# Interface substitutions in a minibinder for 4-hydroxybenzoyl-CoA thioesterase

## The starting interface

The starting design is a 68-residue minibinder that lays two helices and an N-terminal loop against strands and loops of its target, a bacterial 4-hydroxybenzoyl-CoA thioesterase. All structures and binding effects described here are computed, not measured, and may be mistaken.

Target sequence: MEADSARGAPAPQRQHFTRFVSISSRWMDNDVYGHINNVVYYSFFDTAVNGLMLEAELLDPKEGPVIALVVETQCTYRRSLSFPELIEVGVRVAHLGTTSIRYEIGVFAAGSADCAANGQFVHVYVDAVTRRPAPIPPACRAFLDGLRGPSST

Starting binder sequence: SNYVLSDEELQQLKEDAQEDFESELRDLLENPENGGTEEAIEEVIELYMDMMEDFEEILERAERAKQQ

A model of the two together, with the target as the first chain:
């Protein structure tokens, strides 16, 4: 049985995640009450995951043969963050399928041990032209396999 | 891409994968001397079954989320 939602579960600690990506928060991320708007957190997930793939030279948005489509994004909000905080996003691959990947994501303010938000992010790979399902390319699979954390319990 | 798939679009992708599997399998069966070996056929079937497992898991998770 897969671990289900973070409903009632303790916040993940930093060591749960295999890689971190830094993201600067922006003036416009704050709502009128001085906290980063909840919808902005999904942009942190997306930026972190795609940023890792770009850094590894495994994503070409314009000419790549496959693209990843978002199927599921879930986020549990635990503490507010605010501009101008530097955001640190932890990424771990929890499930690596033939055509799909489920990431676990944690959002932290830089220098803080407290997880401000955590969630899941699911991709399905398709052919860039036909949009029909495609297997995860071998180079992507090798990189993603390196992002797996400890075996799920 | 941050294109978010609906449940209907996800179901369509699953059906597309089945169509692609059926086409590839037919090609292998019609060309036994040029790649249609028993091993090649088994590999295609295994890949298809693995892909269907992925789609079934994603759809099952989506259904659980609706019940919460």

The binder's N-terminal loop runs alongside a target strand, forming backbone hydrogen bonds with target Val70. Helix 1 meets target Val71, Val126 and Pro133 and presents acidic side chains to target Arg132. Helix 2 crosses the target loop from Gly97 to Thr99 and continues over the neighboring strands. Each design below is made from, and compared with, the baseline, meaning the best design up to that point.

## The helices and the target loops at Thr99 and Arg132

The first design carries arginine in place of Phe55 and tryptophan in place of Gln68. In the baseline, Phe55 on helix 2 rests against target Thr99 and Pro133, while the C-terminal Gln68 has no lasting contact with the target. The variant's predicted binding falls far short of the baseline's, and it has no reliable position on the target. A charged group probably suits the largely nonpolar site of the phenyl ring poorly, although the effects of the two substitutions cannot be separated.

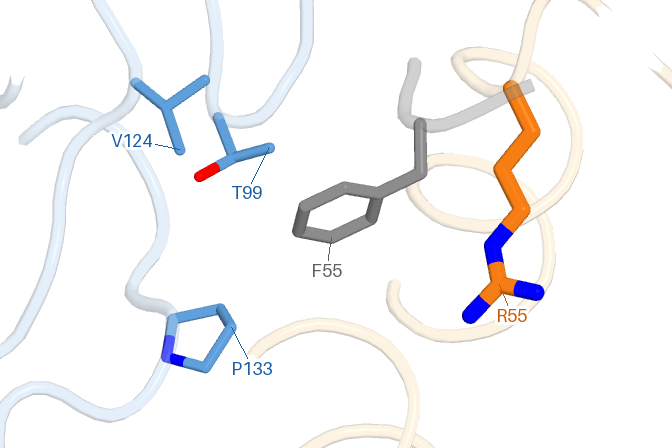
Arginine in place of Phe55, overlaid on the baseline pose, with the old side chain in gray, the new one in orange and target Thr99, Val124 and Pro133 in blue. Only one of the repeated predictions is pictured each time, with dashes for its possible hydrogen bonds; some don't hold up in repeat predictions, and the text doesn't count them.

The next design has leucine in place of Asp54, a helix 2 residue that lies against target Gly97, Thr98 and Thr99 and hydrogen-bonds to the target backbone from Thr98 to Ser100. For binding, this substitution is predicted to be harmful. The bound arrangement becomes uncertain. A carboxylate can accept hydrogen bonds from a run of backbone NH groups, and leucine would presumably cover those groups without satisfying them.

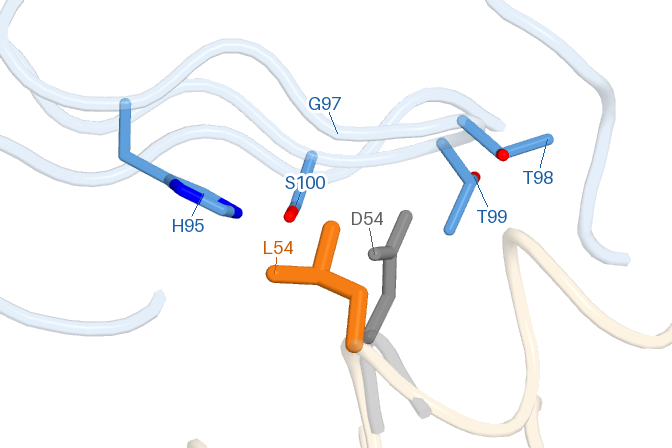
Leucine in place of Asp54, overlaid on the baseline pose beside target His95 and Gly97 to Ser100.

On helix 1, threonine goes in place of Asp16, which engages target Arg132 through a salt bridge, close packing and a hydrogen bond involving the backbone. Compared with the baseline, this binder shows a large loss of predicted affinity. No well-defined complex emerges. Threonine lacks the negative charge, and its branched side chain is not well suited to a helix, so either property may contribute.

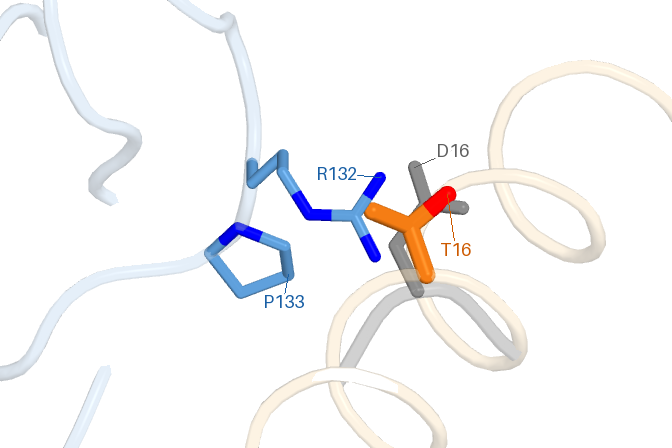
Threonine in place of Asp16, superposed on the baseline pose near target Arg132 and Pro133.

One turn along the helix, glutamate goes in place of Asp20, which also lies against target Arg132 and forms a salt bridge with it. The prediction makes this substitution a loser for binding by a wide margin, and leaves the binder's placement unresolved. Because the charge is preserved, the likely difficulty is geometric: an extra methylene may carry the carboxylate away from the position where it pairs best with the arginine.

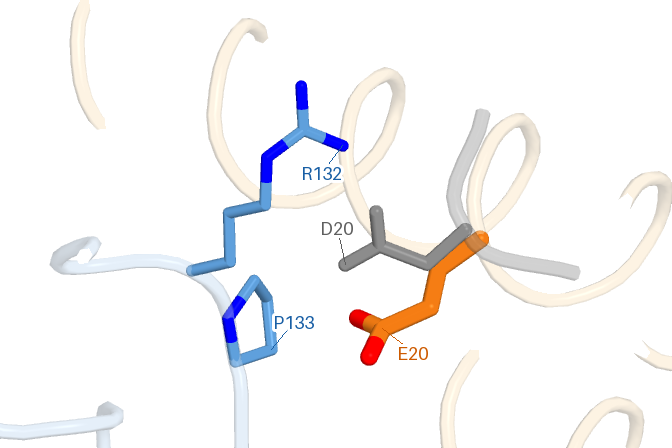
Glutamate in place of Asp20, with target Arg132 and Pro133.

Another design combines glutamate in place of Asn2 with glutamine in place of Ala17. Asn2, in the N-terminal loop, only grazes target Asp46, while Ala17 on helix 1 sits against target Pro133. In the baseline, the pair appears strongly unfavorable to modelled binding. No new contacts can be assigned with confidence. Glutamine may be too large for the space beside the proline, and glutamate may be repelled by target Asp46, but neither is tested alone.

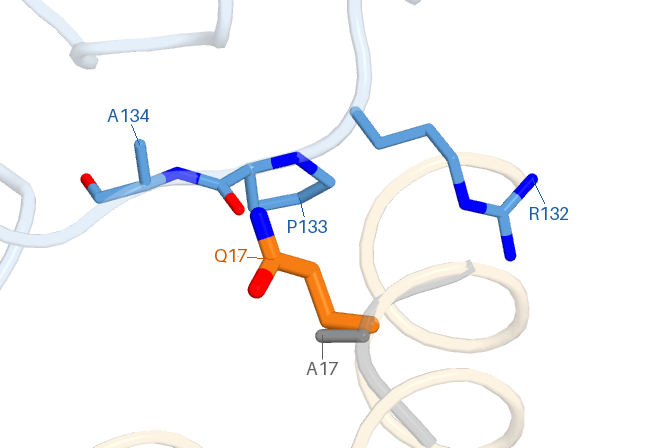
Glutamine in place of Ala17, overlaid on the baseline pose with target Arg132, Pro133 and Ala134.

## Nonpolar and charged contacts around target Pro133

Phenylalanine in place of Leu13 alters a helix 1 residue that touches target Val126 and Pro133. This variant underperforms the baseline in predicted binding and takes up no dependable pose. Both side chains are hydrophobic, which suggests that shape matters here and that a rigid aromatic ring fits less well than leucine.

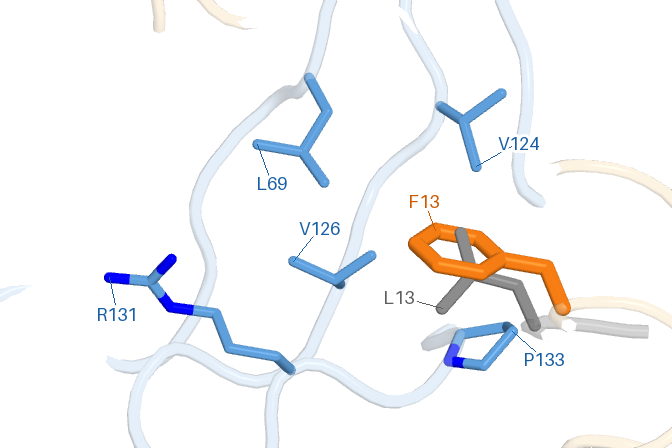
Phenylalanine in place of Leu13, among target Leu69, Val124, Val126, Arg131 and Pro133.

The following design has glycine in place of Val4 and lysine in place of Met51. Val4 contacts target Val70 from the N-terminal loop, and Met51 reaches from helix 2 to target Thr98, Pro133 and Ala134. The combination is computed to be detrimental to binding, and the structure of its complex is uncertain. Glycine removes a side chain and may loosen the loop, while lysine brings a charge to a mostly nonpolar patch. Either could account for the loss.

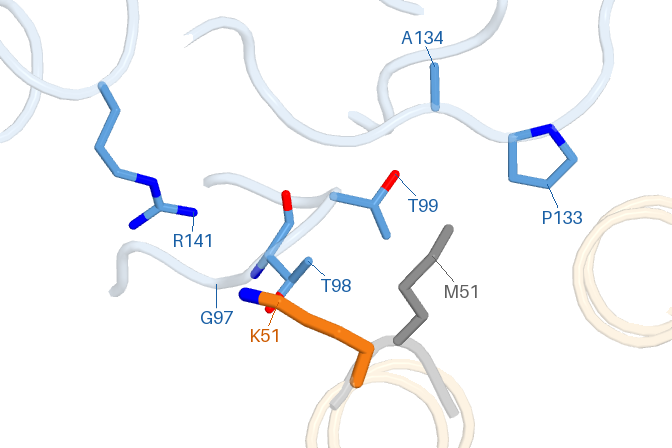
Lysine in place of Met51, laid onto the baseline pose near target residues including Thr98, Thr99, Pro133 and Ala134.

Leucine in place of Glu19 is paired with proline in place of Asp54. Glu19 on helix 1 forms a salt bridge with target Arg132, and Asp54 holds the target backbone from Thr98 to Ser100. Relative to the baseline, the binder carrying both shows a steep drop in expected affinity. It cannot be placed reliably on the target. The design gives up polar contacts on both helices, and proline may also distort helix 2, though the share due to each substitution is unknown.

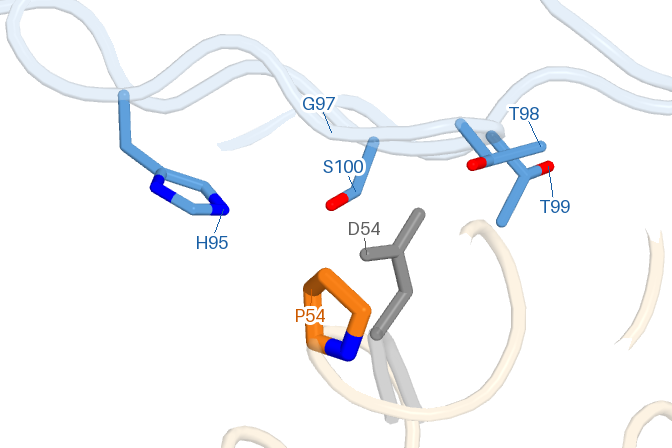
Proline in place of Asp54, superposed on the baseline pose with target His95 and Gly97 to Ser100.

Asparagine in place of Asp20 exchanges the carboxylate that pairs with target Arg132 for an amide of similar size. This substitution counts as a heavy loser for predicted binding, with no settled bound arrangement. Taken with the glutamate result, it suggests that neither the size nor the charge of aspartate is sufficient by itself.

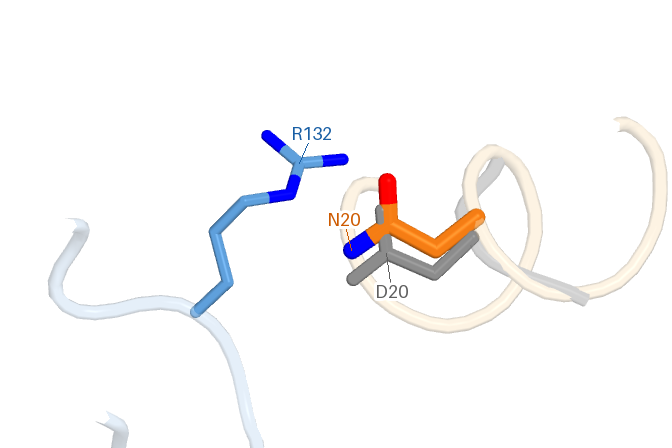
Asparagine in place of Asp20, overlaid on the baseline pose beside target Arg132.

Glutamine in place of Asp20 puts a longer amide at the same salt-bridging position. It seems unfavorable to computed binding, and the pose is again poorly defined. Loss of the charge pair with target Arg132 is a plausible cause, but the contacts do not explain why the penalty is milder than for asparagine or glutamate. The starting design remains the baseline.

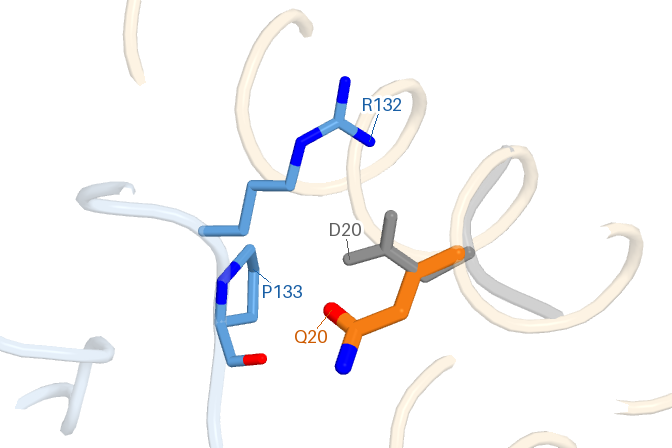
Glutamine in place of Asp20, with target Arg132 and Pro133.

## Helix 1 and the N-terminal loop

Further along helix 1, arginine goes in place of Ser23, which makes no consistent contact with the target. The variant's predicted binding outperforms the baseline's. Arg23 lies close to target Arg132, a pairing of like charges that does not explain the gain. On helix 2, Met51 picks up a contact with target Thr99, and Asp54 adds packing and a further hydrogen bond with target Ser100. The benefit may therefore be indirect, perhaps through a small change in how the helices sit. This design becomes the baseline.

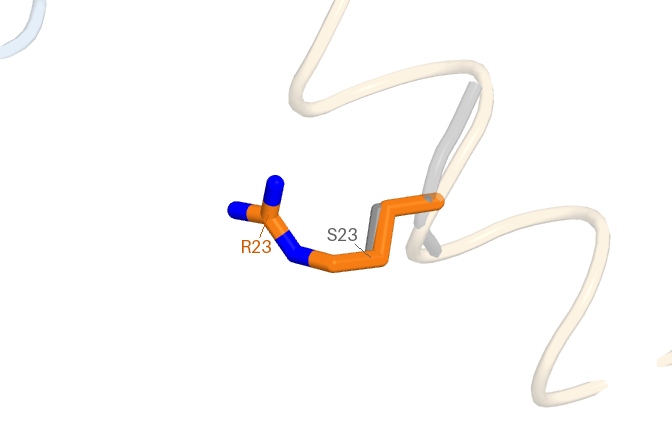
Arginine in place of Ser23, with no target residue near enough to be drawn.

Asparagine in place of Asp16 changes a residue that has a salt bridge, packing and a backbone hydrogen bond with target Arg132. For binding, the modelled effect is harmful. Asn16 keeps the hydrogen bond and the packing but loses the salt bridge, and binder Asp50 also loses contact with target Thr98. As with threonine at this position, the result points to a contribution from the negative charge.

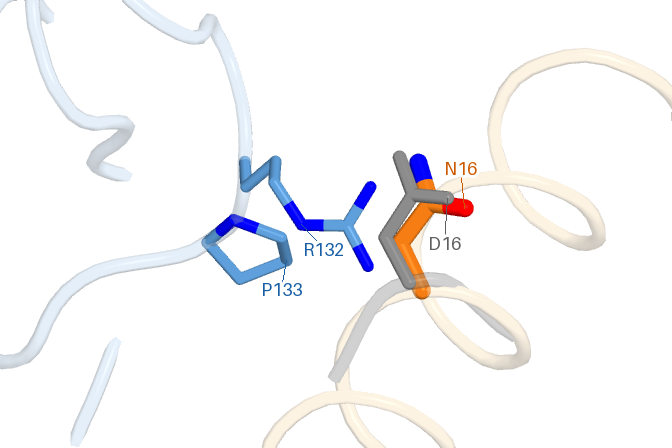
Asparagine in place of Asp16, beside target Arg132 and Pro133.

In the N-terminal loop, isoleucine goes in place of Tyr3, whose steady contact in this baseline is a backbone hydrogen bond with target Val70. In comparison with the baseline, the binder shows essentially no change in predicted affinity. Ile3 retains that bond and also touches target Leu69. A bond between two backbones does not require a particular side chain, which probably explains the tolerance. The baseline keeps Tyr3.

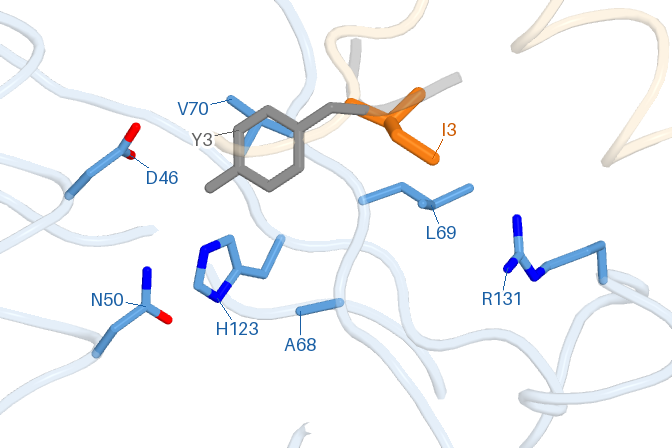
Isoleucine in place of Tyr3, with target residues including Asp46, Asn50, Leu69 and Val70.

The next design has tyrosine in place of Leu5 and valine in place of Leu13. Leu5 touches target Leu69 and shares a backbone hydrogen bond with target Val70, while Leu13 meets target Val126 and Pro133. The pair is a decisive loser for modelled binding and yields no trustworthy complex. Tyrosine may crowd the loop against the target strand, and valine may be too short to fill the space left by leucine. This design does not distinguish between the two.

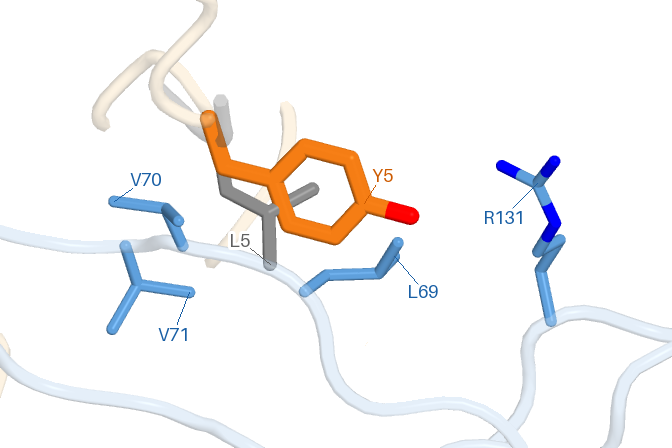
Tyrosine in place of Leu5, near target Leu69, Val70, Val71 and Arg131.

## The helix faces at target Arg132, Thr98 and Val71

Tyrosine in place of Asp20 puts an aromatic side chain where the baseline has a salt bridge to target Arg132. The substitution appears highly unfavorable to predicted binding, and the binder's position cannot be established. Tyrosine has neither the charge nor the compactness of aspartate, in keeping with the inference that this site needs both.

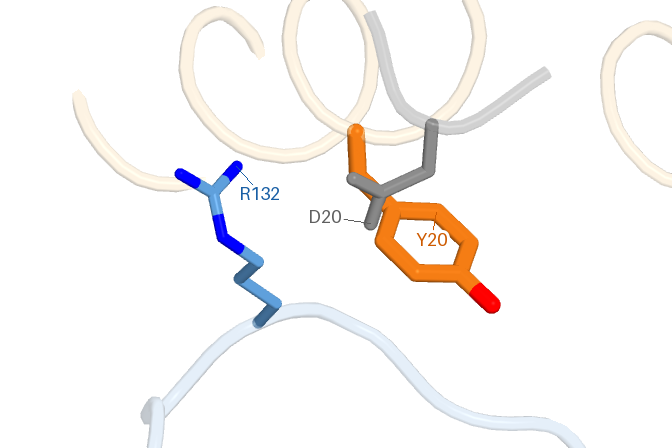
Tyrosine in place of Asp20, beside target Arg132.

Glutamine goes in place of Asp54, which in this baseline hydrogen-bonds to the target backbone from Thr98 to Ser100 and to the side chain of target Ser100. The variant's computed binding greatly underperforms the baseline's, with no clear docking arrangement. Glutamine can form hydrogen bonds, so polarity alone seems insufficient. Together with the leucine result, this suggests that the target loop prefers a short, negatively charged acceptor.

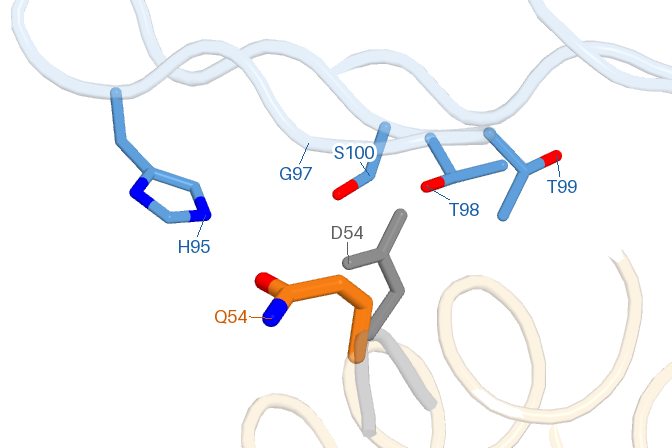
Glutamine in place of Asp54, laid onto the baseline pose with target His95 and Gly97 to Ser100.

Also on helix 2, glycine in place of Asp50 comes with aspartate in place of Glu56. Asp50 lies against target Thr98, whereas Glu56 has no persistent target contact. Together, the substitutions are predicted to be beneficial for binding. Gly50 only brushes target Thr98 and Asp56 makes no steady contact, so no new interaction accounts for the gain. Removing an acid one turn from binder Asp54 might ease crowding or repulsion, but neither substitution can be credited alone. Both join Arg23 in the baseline.

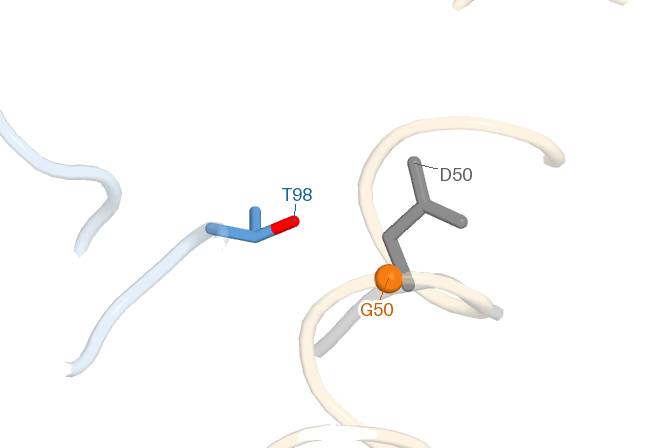
Glycine in place of Asp50, next to target Thr98.

Glutamate in place of Asp20 is now examined in this new baseline, where the aspartate still forms its salt bridge with target Arg132. By comparison, the binder shows a large loss of expected affinity. Glu20 makes only glancing contact with target Arg132 and Pro133, and binder Asp16 loses both its packing and its salt bridge with that arginine. Binder Leu5 gains a contact with target Val71, which evidently does not compensate. The longer side chain seems to disturb the shared arrangement of acids around the arginine, and Asp20 is retained.

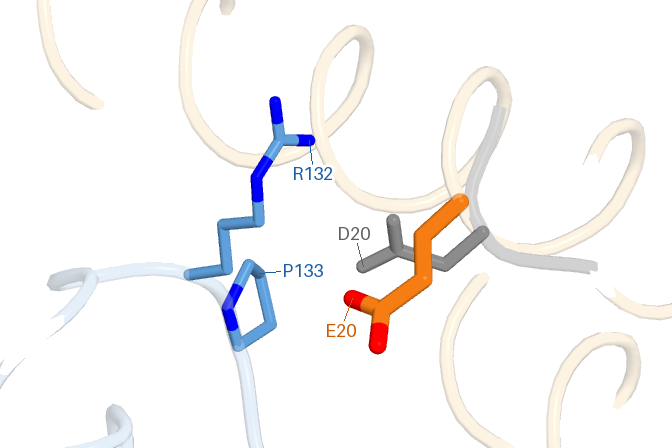
Glutamate in place of Asp20, shown with target Arg132 and Pro133.

Near the beginning of helix 1, valine goes in place of Leu10, which rests against target Val71. This substitution is a winner for predicted binding. Val10 keeps the contact, and elsewhere in the binder Leu5 reaches target Val71, Tyr3 gains a hydrogen bond to target Asn50, and Asp16 touches target Pro133. The smaller side chain may allow the loop and helix 1 to settle more closely onto the target. Val10 is carried forward.

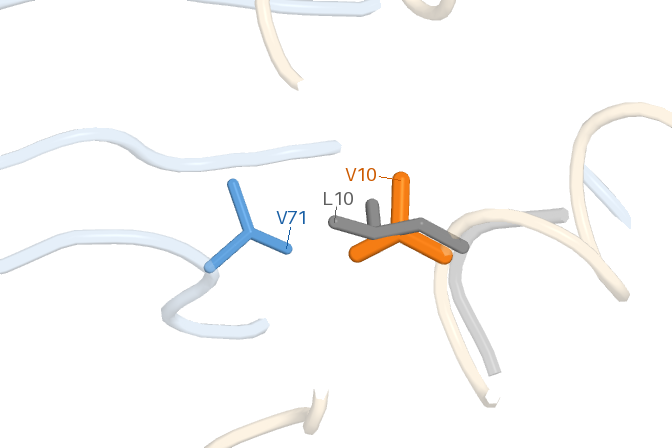
Valine in place of Leu10, beside target Val71.

## The interface as a whole

The best design overall has valine in place of Leu10, arginine in place of Ser23, glycine in place of Asp50 and aspartate in place of Glu56. Its predicted binding is far better than that of the starting design, and its interface is modelled with confidence.

Final binder sequence: SNYVLSDEEVQQLKEDAQEDFERELRDLLENPENGGTEEAIEEVIELYMGMMEDFDEILERAERAKQQ

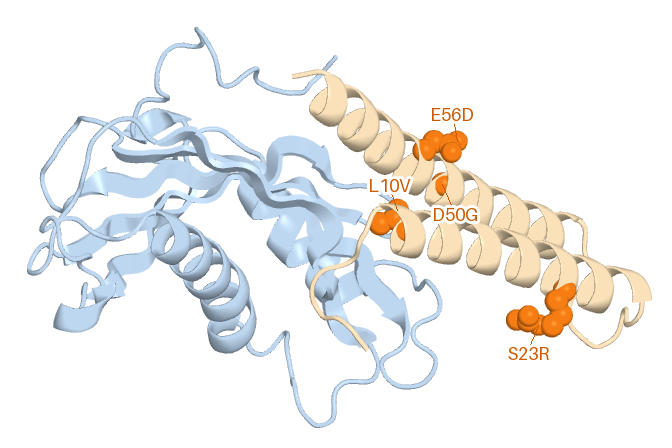
The whole final complex, with the target in pale blue, the binder in pale orange and the side chains that differ from the starting design as orange spheres.

The predictions favor a binder with two acidic anchors. Asp16 and Asp20, accompanied by Glu19, pair with target Arg132, while Asp54 hydrogen-bonds to the target backbone from Thr98 to Ser100. Aspartate is preferred over every alternative tried at positions 16, 20 and 54, including glutamate at position 20.

Around these anchors, the predictions favor closely fitted nonpolar side chains. Binder Leu13, Met51 and Phe55 gather at target Pro133, and Leu5, Val10 and Ile58 meet target Val71, with valine preferred to leucine at position 10. The N-terminal loop pairs with the backbone of target Val70 and accepts either tyrosine or isoleucine at position 3. Arg23 and the combination of Gly50 with Asp56 are also favored, although their own contacts do not show why.

The predictions argue against neutralizing or lengthening the anchoring aspartates and against phenylalanine at binder position 13. With less certainty, because the evidence comes from paired substitutions, they also argue against bulkier residues at positions 5 and 17, glycine at position 4, and positive charge at positions 51 and 55.